# Shaping a minibinder against a bacterial ASCH domain protein

The target was a bacterial ASCH domain-containing protein. Its binding site spanned several strands and their neighbouring loops, mixing hydrophobic side chains with acidic ones.

Target sequence: MPTAFEAIDRWIDEARAKLENGGLQKGDLDQLHQIISANRKGTRQRLLYLHASTPGIRSQVIGMALHEPVEGSVTEIVVEEQEWPYNTVHDAILDGWQVIHFPDQRTEFDDREIDILGYEFILQKLEVYDG

The starting binder was a helical minibinder of 86 residues: SNPKRVYIRLKFIVSKLLADGQDPDVNKELLIEKLEVILDYLFEFIEMIEELAENGEISERDYEYFYRLAMAQIRIVENEIRRLRQ

Here is the predicted structure of the unmutated complex.
């Protein structure tokens, strides 16, 4: 499925051609409205959970999980660290993820209990899914 | 081979899969499959810390500590698989 931007870009390219060849019609604007409306209805959050060793966005990622927003989905796990697409939250941001949850700067655990799951960042990408 | 880092990673994955199990509409067969994969990694972790202890890379006290932590996670995963199968 194309992103909302790709669908709008395609519409714009077609609209420019129509302006050169015979004029943009009212129905073309209705089509743009439908593209926007369909993307709103079909747009879902992909959620990326990144746990870092410290609460900074450049800190080393120590855990990664991906939630696909489809019915019945199970969290995608990648156990092997070398296969992770991002080493830091910052790298994920550069790849277009938006952070929607930042961890508390204060730690909730101590090292002797070894119960530390790190500092949780939750990121989203808004993508269109076939409903 | 830092056993603390490996343990934290496995525990993190277990916690996310357990959260999936709270959804009554989850694909149980797929979730069980993933739980079985992480269970295999937990047993591999025990083998790793056993080898580290034999090589003197970790103390016997550290081995026993990580062993107890890993066995607790194994028990949690096995219980969740059992619950999902009814």
């Amino acid at each position: 499925m194309p992103t909302a931007f790709e669908a709008i870009d395609r519409w714009i390219d077609e609209a420019r051609a129509k302006l050169e060849n015979g004029g943009l019609q009212k129905g073309d604007l209705d089509q743009l409205h439908q593209i926007i409306s369909a993307n709103r209805k079909g747009t879902r959050q992909r959620l990326l959970y990144l746990h870092a060793s410290t609460p900074g966005i450049r800190s080393q990622v120590i855990g990664m999980a991906l939630h696909e927003p489809v019915e019945g989905s199970v969290t995608e796990i990648v156990v092997e660290e070398q296969e992770w697409p991002y080493n830091t939250v910052h790298d994920a941001i550069l790849d277009g993820w938006q952070v929607i949850h930042f961890p508390d700067q204060r730690t909730e655990f101590d090292d002797r209990e070894i119960d530390i799951l790190g500092y949780e960042f939750i990121l989203q990408k808004l993508e269109v899914y076939d409903g | 081979s830092n056993p603390k880092r490996v343990y934290i990673r496995l525990k993190f994955i277990v916690s996310k899969l357990l959260a999936d199990g709270q959804d009554p509409d989850v694909n149980k067969e797929l979730l069980i499959e993933k739980l079985e994969v992480i269970l295999d990694y937990l047993f591999e972790f025990i083998e790793m810390i056993e080898e580290l202890a034999e090589n003197g890379e970790i103390s016997e006290r550290d081995y026993e500590y990580f062993y107890r932590l890993a066995m607790a996670q194994i028990r949690i995963v096995e219980n969740e698989i059992r619950r999902l199968r009814q």

All structures and effects described here came from computation, and none was measured in the laboratory. Each step mutated the template, meaning the best binder so far, and was compared with it.

## The first helix and the loop beyond it

Step 1 changed binder isoleucine 8 to alanine and isoleucine 13 to phenylalanine, both in the first helix. Ile8 had grazed target Ile62, Ile116 and Leu117, while Ile13 had rested against target Ile77 and Val79. Predicted binding was about the same, and the template stayed. Ala8 met target Ile116, and Phe13 added target Val78, but binder Lys11 lost its salt bridge to target Asp115. Gains and losses may have cancelled.

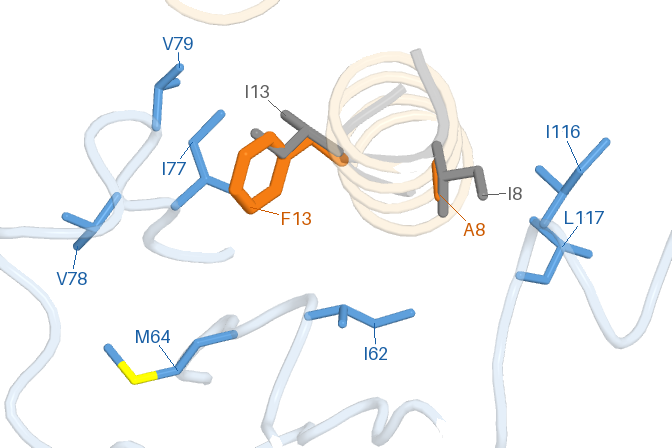
Isoleucine 8 to alanine and isoleucine 13 to phenylalanine, with old side chains gray, new ones orange, and target residues, including Ile77, Val79 and Ile116, blue. Each close-up shows one of several predicted models, with close polar atoms joined by dashes; only those that persist from model to model count as bonds in the text.

Step 2 changed aspartate 25 to asparagine in the following binder loop, where Asp25 had brushed target Gly72. This left predicted binding essentially unchanged, and the mutation was not kept. Asn25 only skimmed target Glu71 and Gly72, suggesting that the charge mattered little in this template.

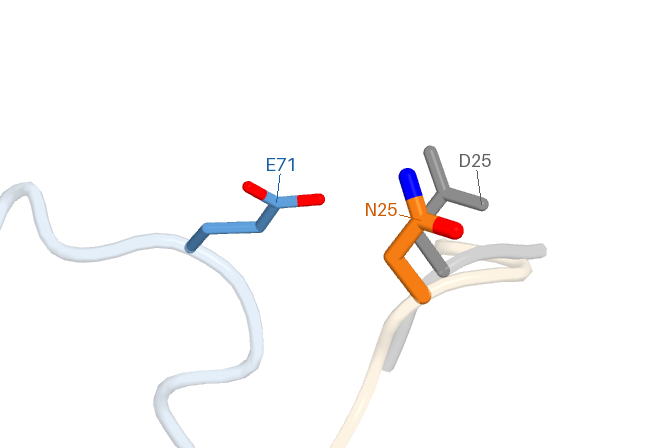
Aspartate 25 to asparagine, beside target Glu71.

Step 3 turned arginine 9 to methionine in the first helix. Arg9 had formed a salt bridge with target Glu81, hydrogen-bonded to the backbone of target Val79 and leaned on target Trp84. Predicted binding was far weaker. The binder could no longer be placed reliably, so its new contacts were unknown. Methionine offered neither charge nor a side-chain hydrogen-bond donor, a likely cause of the loss.

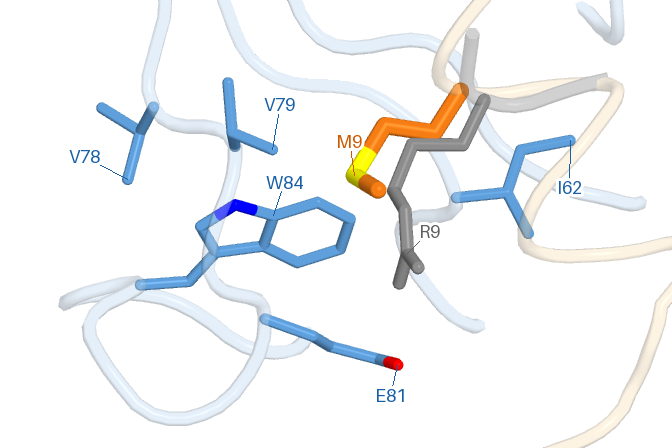
Arginine 9 to methionine, with target Val79, Glu81 and Trp84.

Step 4 combined arginine 5 to phenylalanine in the first helix with tyrosine 65 to arginine in the third. Arg5 had paired with target Glu81, and Tyr65 had lain against target Ile114. Predicted binding became stronger, and this variant became the template.

Phe5 settled on target Ser53 and Ile62, while Arg65 found no lasting partner. Binder Arg9 moved its hydrogen bond to the backbone of target Ile62, binder Phe12 gained target Tyr49, and binder Asp25 now sat close to target Glu71. The new aromatic packing plausibly helped, although neither mutation was tested alone.

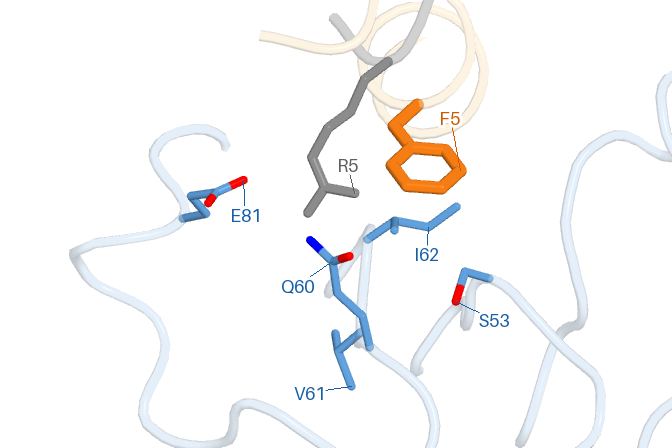
Arginine 5 to phenylalanine, with target Ser53, Ile62 and Glu81.

Step 5 revisited aspartate 25 to asparagine, with Asp25 now near the negative charge of target Glu71. This time predicted binding was stronger, and Asn25 was carried forward. It made only glancing contact with target Glu71 and Gly72, while binder Phe66 regained a contact with target Ile114. The neutral amide probably relieved a repulsion absent from the earlier template, illustrating how a mutation's value can depend on its background.

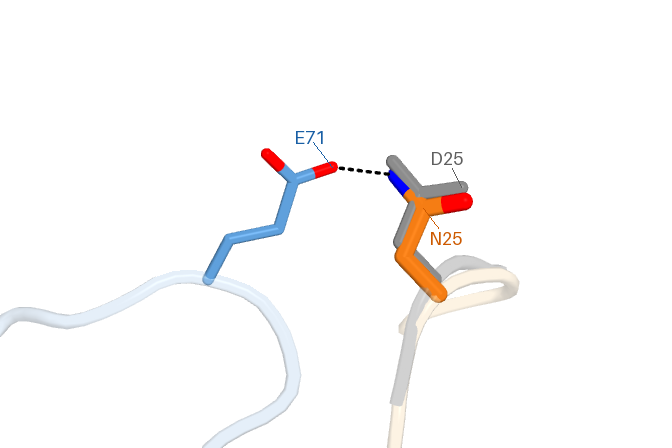
Aspartate 25 to asparagine, shown with target Glu71.

## Around the target's glutamates

Step 6 changed lysine 16 to asparagine in the first helix. Lys16 had stretched along target Tyr49 and Thr75 and formed a salt bridge with target Glu120. The result was much weaker predicted binding. Asn16 retained target Thr75 and hydrogen-bonded to target His67, but both it and binder Phe12 lost target Tyr49. A short, neutral side chain apparently could not replace lysine's reach and charge.

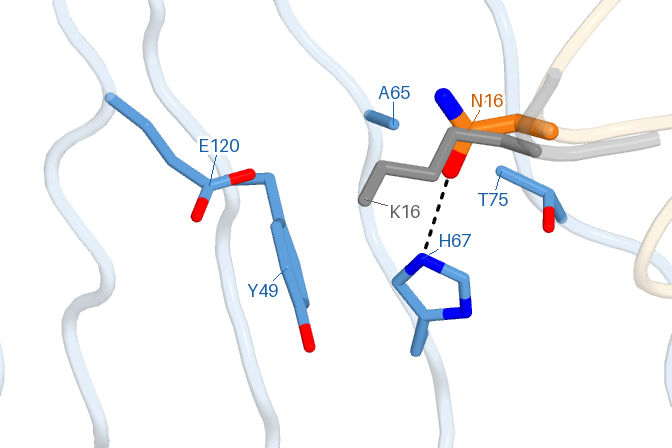
Lysine 16 to asparagine, with target Tyr49, His67 and Glu120.

Step 7 took asparagine 25 to histidine, where Asn25 had lightly touched target Glu71 and Gly72. Predicted binding held level, so the template kept asparagine. His25 made the same faint contacts, consistent with another largely neutral residue serving equally well.

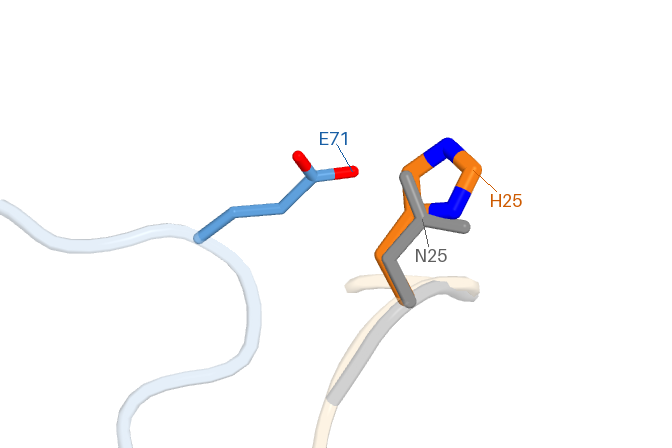
Asparagine 25 to histidine, beside target Glu71.

Step 8 paired arginine 9 to serine with asparagine 25 to lysine. Arg9 had engaged the target's Ile62 backbone, Val79, Glu81 and Trp84, while Asn25 had skimmed target Glu71 and Gly72. Together they gave weaker predicted binding. Ser9 kept only the backbone hydrogen bond, and Lys25 formed a salt bridge with target Glu71. That peripheral pairing seemingly could not repay the loss of arginine's packing and charge, though the two effects were not separated.

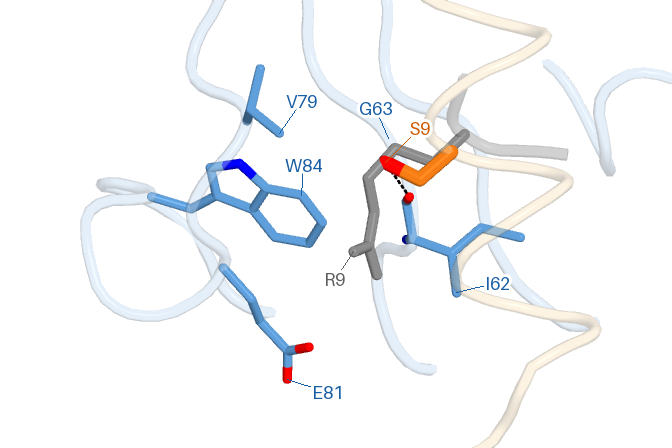
Arginine 9 to serine, with target Ile62, Glu81 and Trp84.

## Along the binding face of the first helix

Step 9 changed isoleucine 13 to leucine, at the position resting on target Ile77 and Val79. Stronger predicted binding followed, and Leu13 joined the template. It touched the same two residues, so the contacts did not explain the gain. Leucine's greater preference for helices, or a subtly better fit, may have contributed.

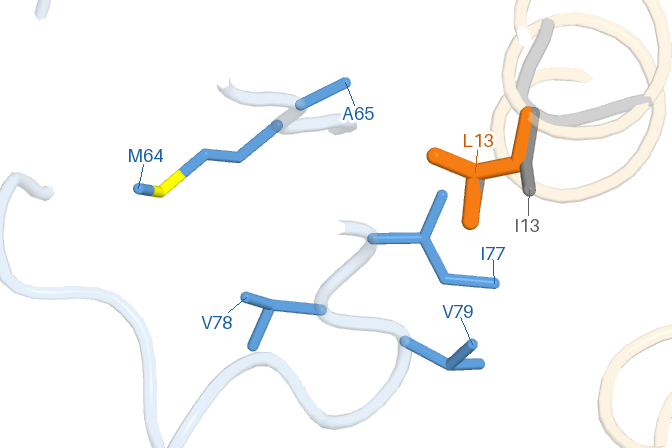
Isoleucine 13 to leucine, with target Ile77 and Val79.

Step 10 changed phenylalanine 5 to tyrosine and leucine 13 to tyrosine. Phe5 had covered target Ser53, Gln60 and Ile62, and Leu13 had contacted target Ile77 and Val79. Binding was predicted to be weaker. Tyr5 lost target Gln60, while Tyr13 added packing against target Val78 and hydrogen bonds to the target backbone at Met64 and Val78. Binder Leu17 lost target Ile77. Burying a hydroxyl or accommodating extra bulk may have cost more than the new bonds returned, but either mutation could have been responsible.

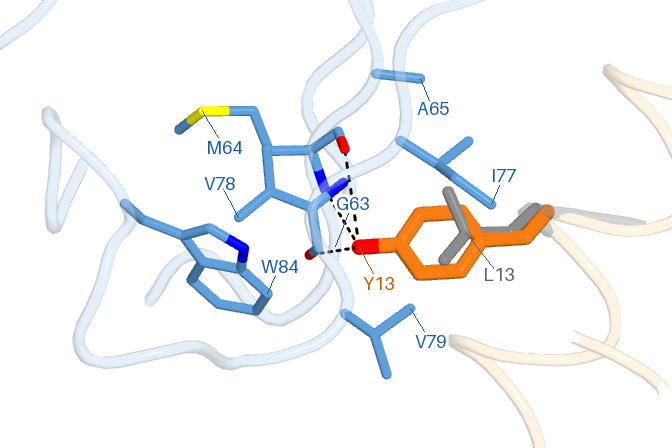
Leucine 13 to tyrosine, with target Met64, Ile77, Val78 and Val79.

Step 11 combined lysine 4 to glutamate with arginine 9 to methionine. Lys4 had just reached target Asp115, and Arg9 had held the target's Ile62 backbone, Val79, Glu81 and Trp84. Predicted binding came out far weaker. Glu4 had no consistent contact, and Met9 preserved packing on target Val79 and Trp84 without the hydrogen bond or salt bridge. Given step 3, methionine probably explained much of the loss, although a negative charge near target Asp115 could have added to it.

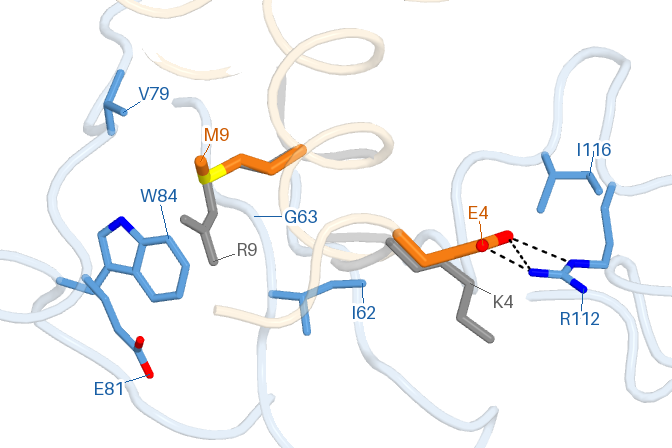
Lysine 4 to glutamate and arginine 9 to methionine, with target Glu81, Trp84, Arg112 and Ile116.

Step 12 repeated lysine 16 to asparagine, now alongside binder Leu13. Lys16 had still contacted target Tyr49, Thr75 and Glu120. Again, predicted binding was much weaker. Asn16 touched target Thr75 and hydrogen-bonded to target His67 as before, reinforcing the inference that the lost salt bridge and aromatic contact mattered.

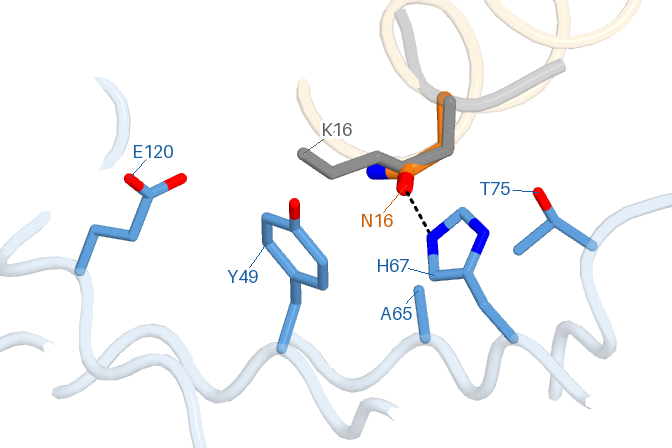
Lysine 16 to asparagine, among target Tyr49, His67, Thr75 and Glu120.

## Beside target Ile62

Step 13 tested isoleucine 8 to alanine alone. In this template, Ile8 had nestled against target Ile62, Ile116 and Leu117. Predicted binding hardly moved, and isoleucine stayed. Ala8 still reached target Ile116 and Leu117, while binder Arg65 picked up target Ile114. A large side chain seemed unnecessary here.

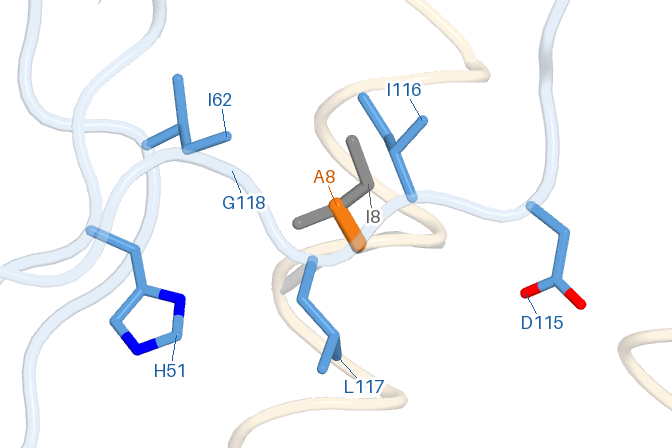
Isoleucine 8 to alanine, with target Ile62, Ile116 and Leu117.

Step 14 shortened isoleucine 8 to valine, starting from the same contacts. There was no appreciable change in predicted binding, so the template stood. Val8 kept target Ile62 and Leu117 but lost target Ile116, again suggesting tolerance for smaller nonpolar residues.

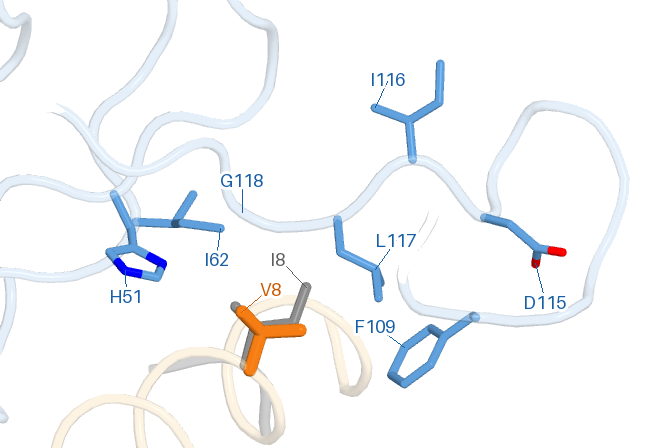
Isoleucine 8 to valine, with target Ile62, Ile116 and Leu117.

Step 15 changed arginine 9 to histidine, replacing the residue that linked the target's Ile62 backbone, Val79, Glu81 and Trp84. Far weaker predicted binding resulted. His9 lay against target Gly63, Met64, Val79 and Trp84 and hydrogen-bonded to the backbone of target Val78, while binder Ile8 lost target Ile62. Like methionine and serine, histidine lacked arginine's long, reliably charged side chain, which pointed to the importance of the salt bridge.

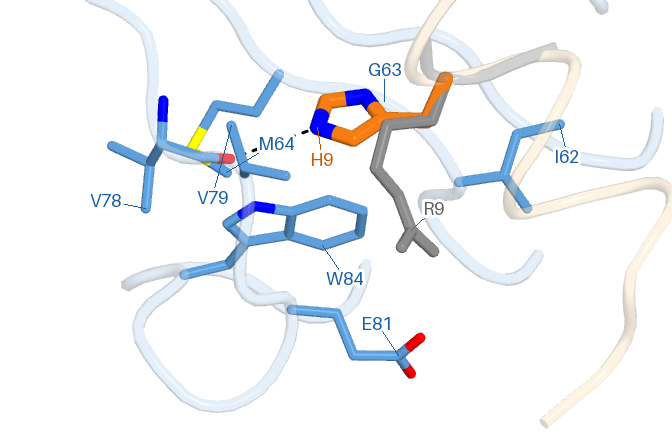
Arginine 9 to histidine, with target Val78, Glu81 and Trp84.

Step 16 joined isoleucine 8 to lysine with leucine 31 to glutamine, the latter in the second helix. Ile8 had touched target Ile62, Ile116 and Leu117, and Leu31 had rested on target Val74. Predicted binding was much weaker. No dependable bound arrangement emerged from which to read contacts. Both mutations put polar groups where hydrophobic packing had been, and either might have disrupted it.

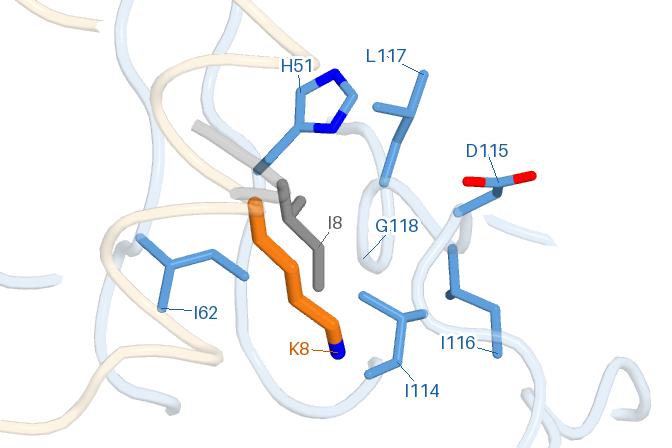
Isoleucine 8 to lysine, with target Ile62, Ile116 and Leu117.

## The whole interface

The best design was the template from step 9: SNPKFVYIRLKFLVSKLLADGQDPNVNKELLIEKLEVILDYLFEFIEMIEELAENGEISERDYERFYRLAMAQIRIVENEIRRLRQ

It carried arginine 5 to phenylalanine, isoleucine 13 to leucine, aspartate 25 to asparagine and tyrosine 65 to arginine. Its predicted binding was far stronger than the starting binder's, and its interface was modelled with confidence.

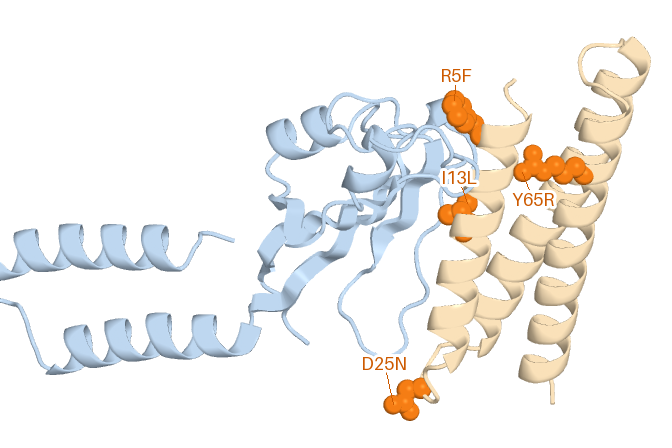
The final complex, with the target pale blue, the binder pale orange and side chains that differ from the start as orange spheres.

The predictions favored a first helix with two long, positive side chains: Arg9 facing target Glu81 and Lys16 facing target Glu120. Around them they favored nonpolar residues, with leucine at binder position 13, alanine, valine or isoleucine at 8, and possibly phenylalanine at 5. A neutral residue suited position 25. Binder Phe12 on the target's strands, Asp20 at target Thr75, and Leu30 and Leu31 on target Val74 also supported the modelled interface, though none was tested individually. The choices to avoid were replacing either positive anchor, leaving a negative charge beside target Glu71 and, less certainly, adding polar groups to the hydrophobic contacts.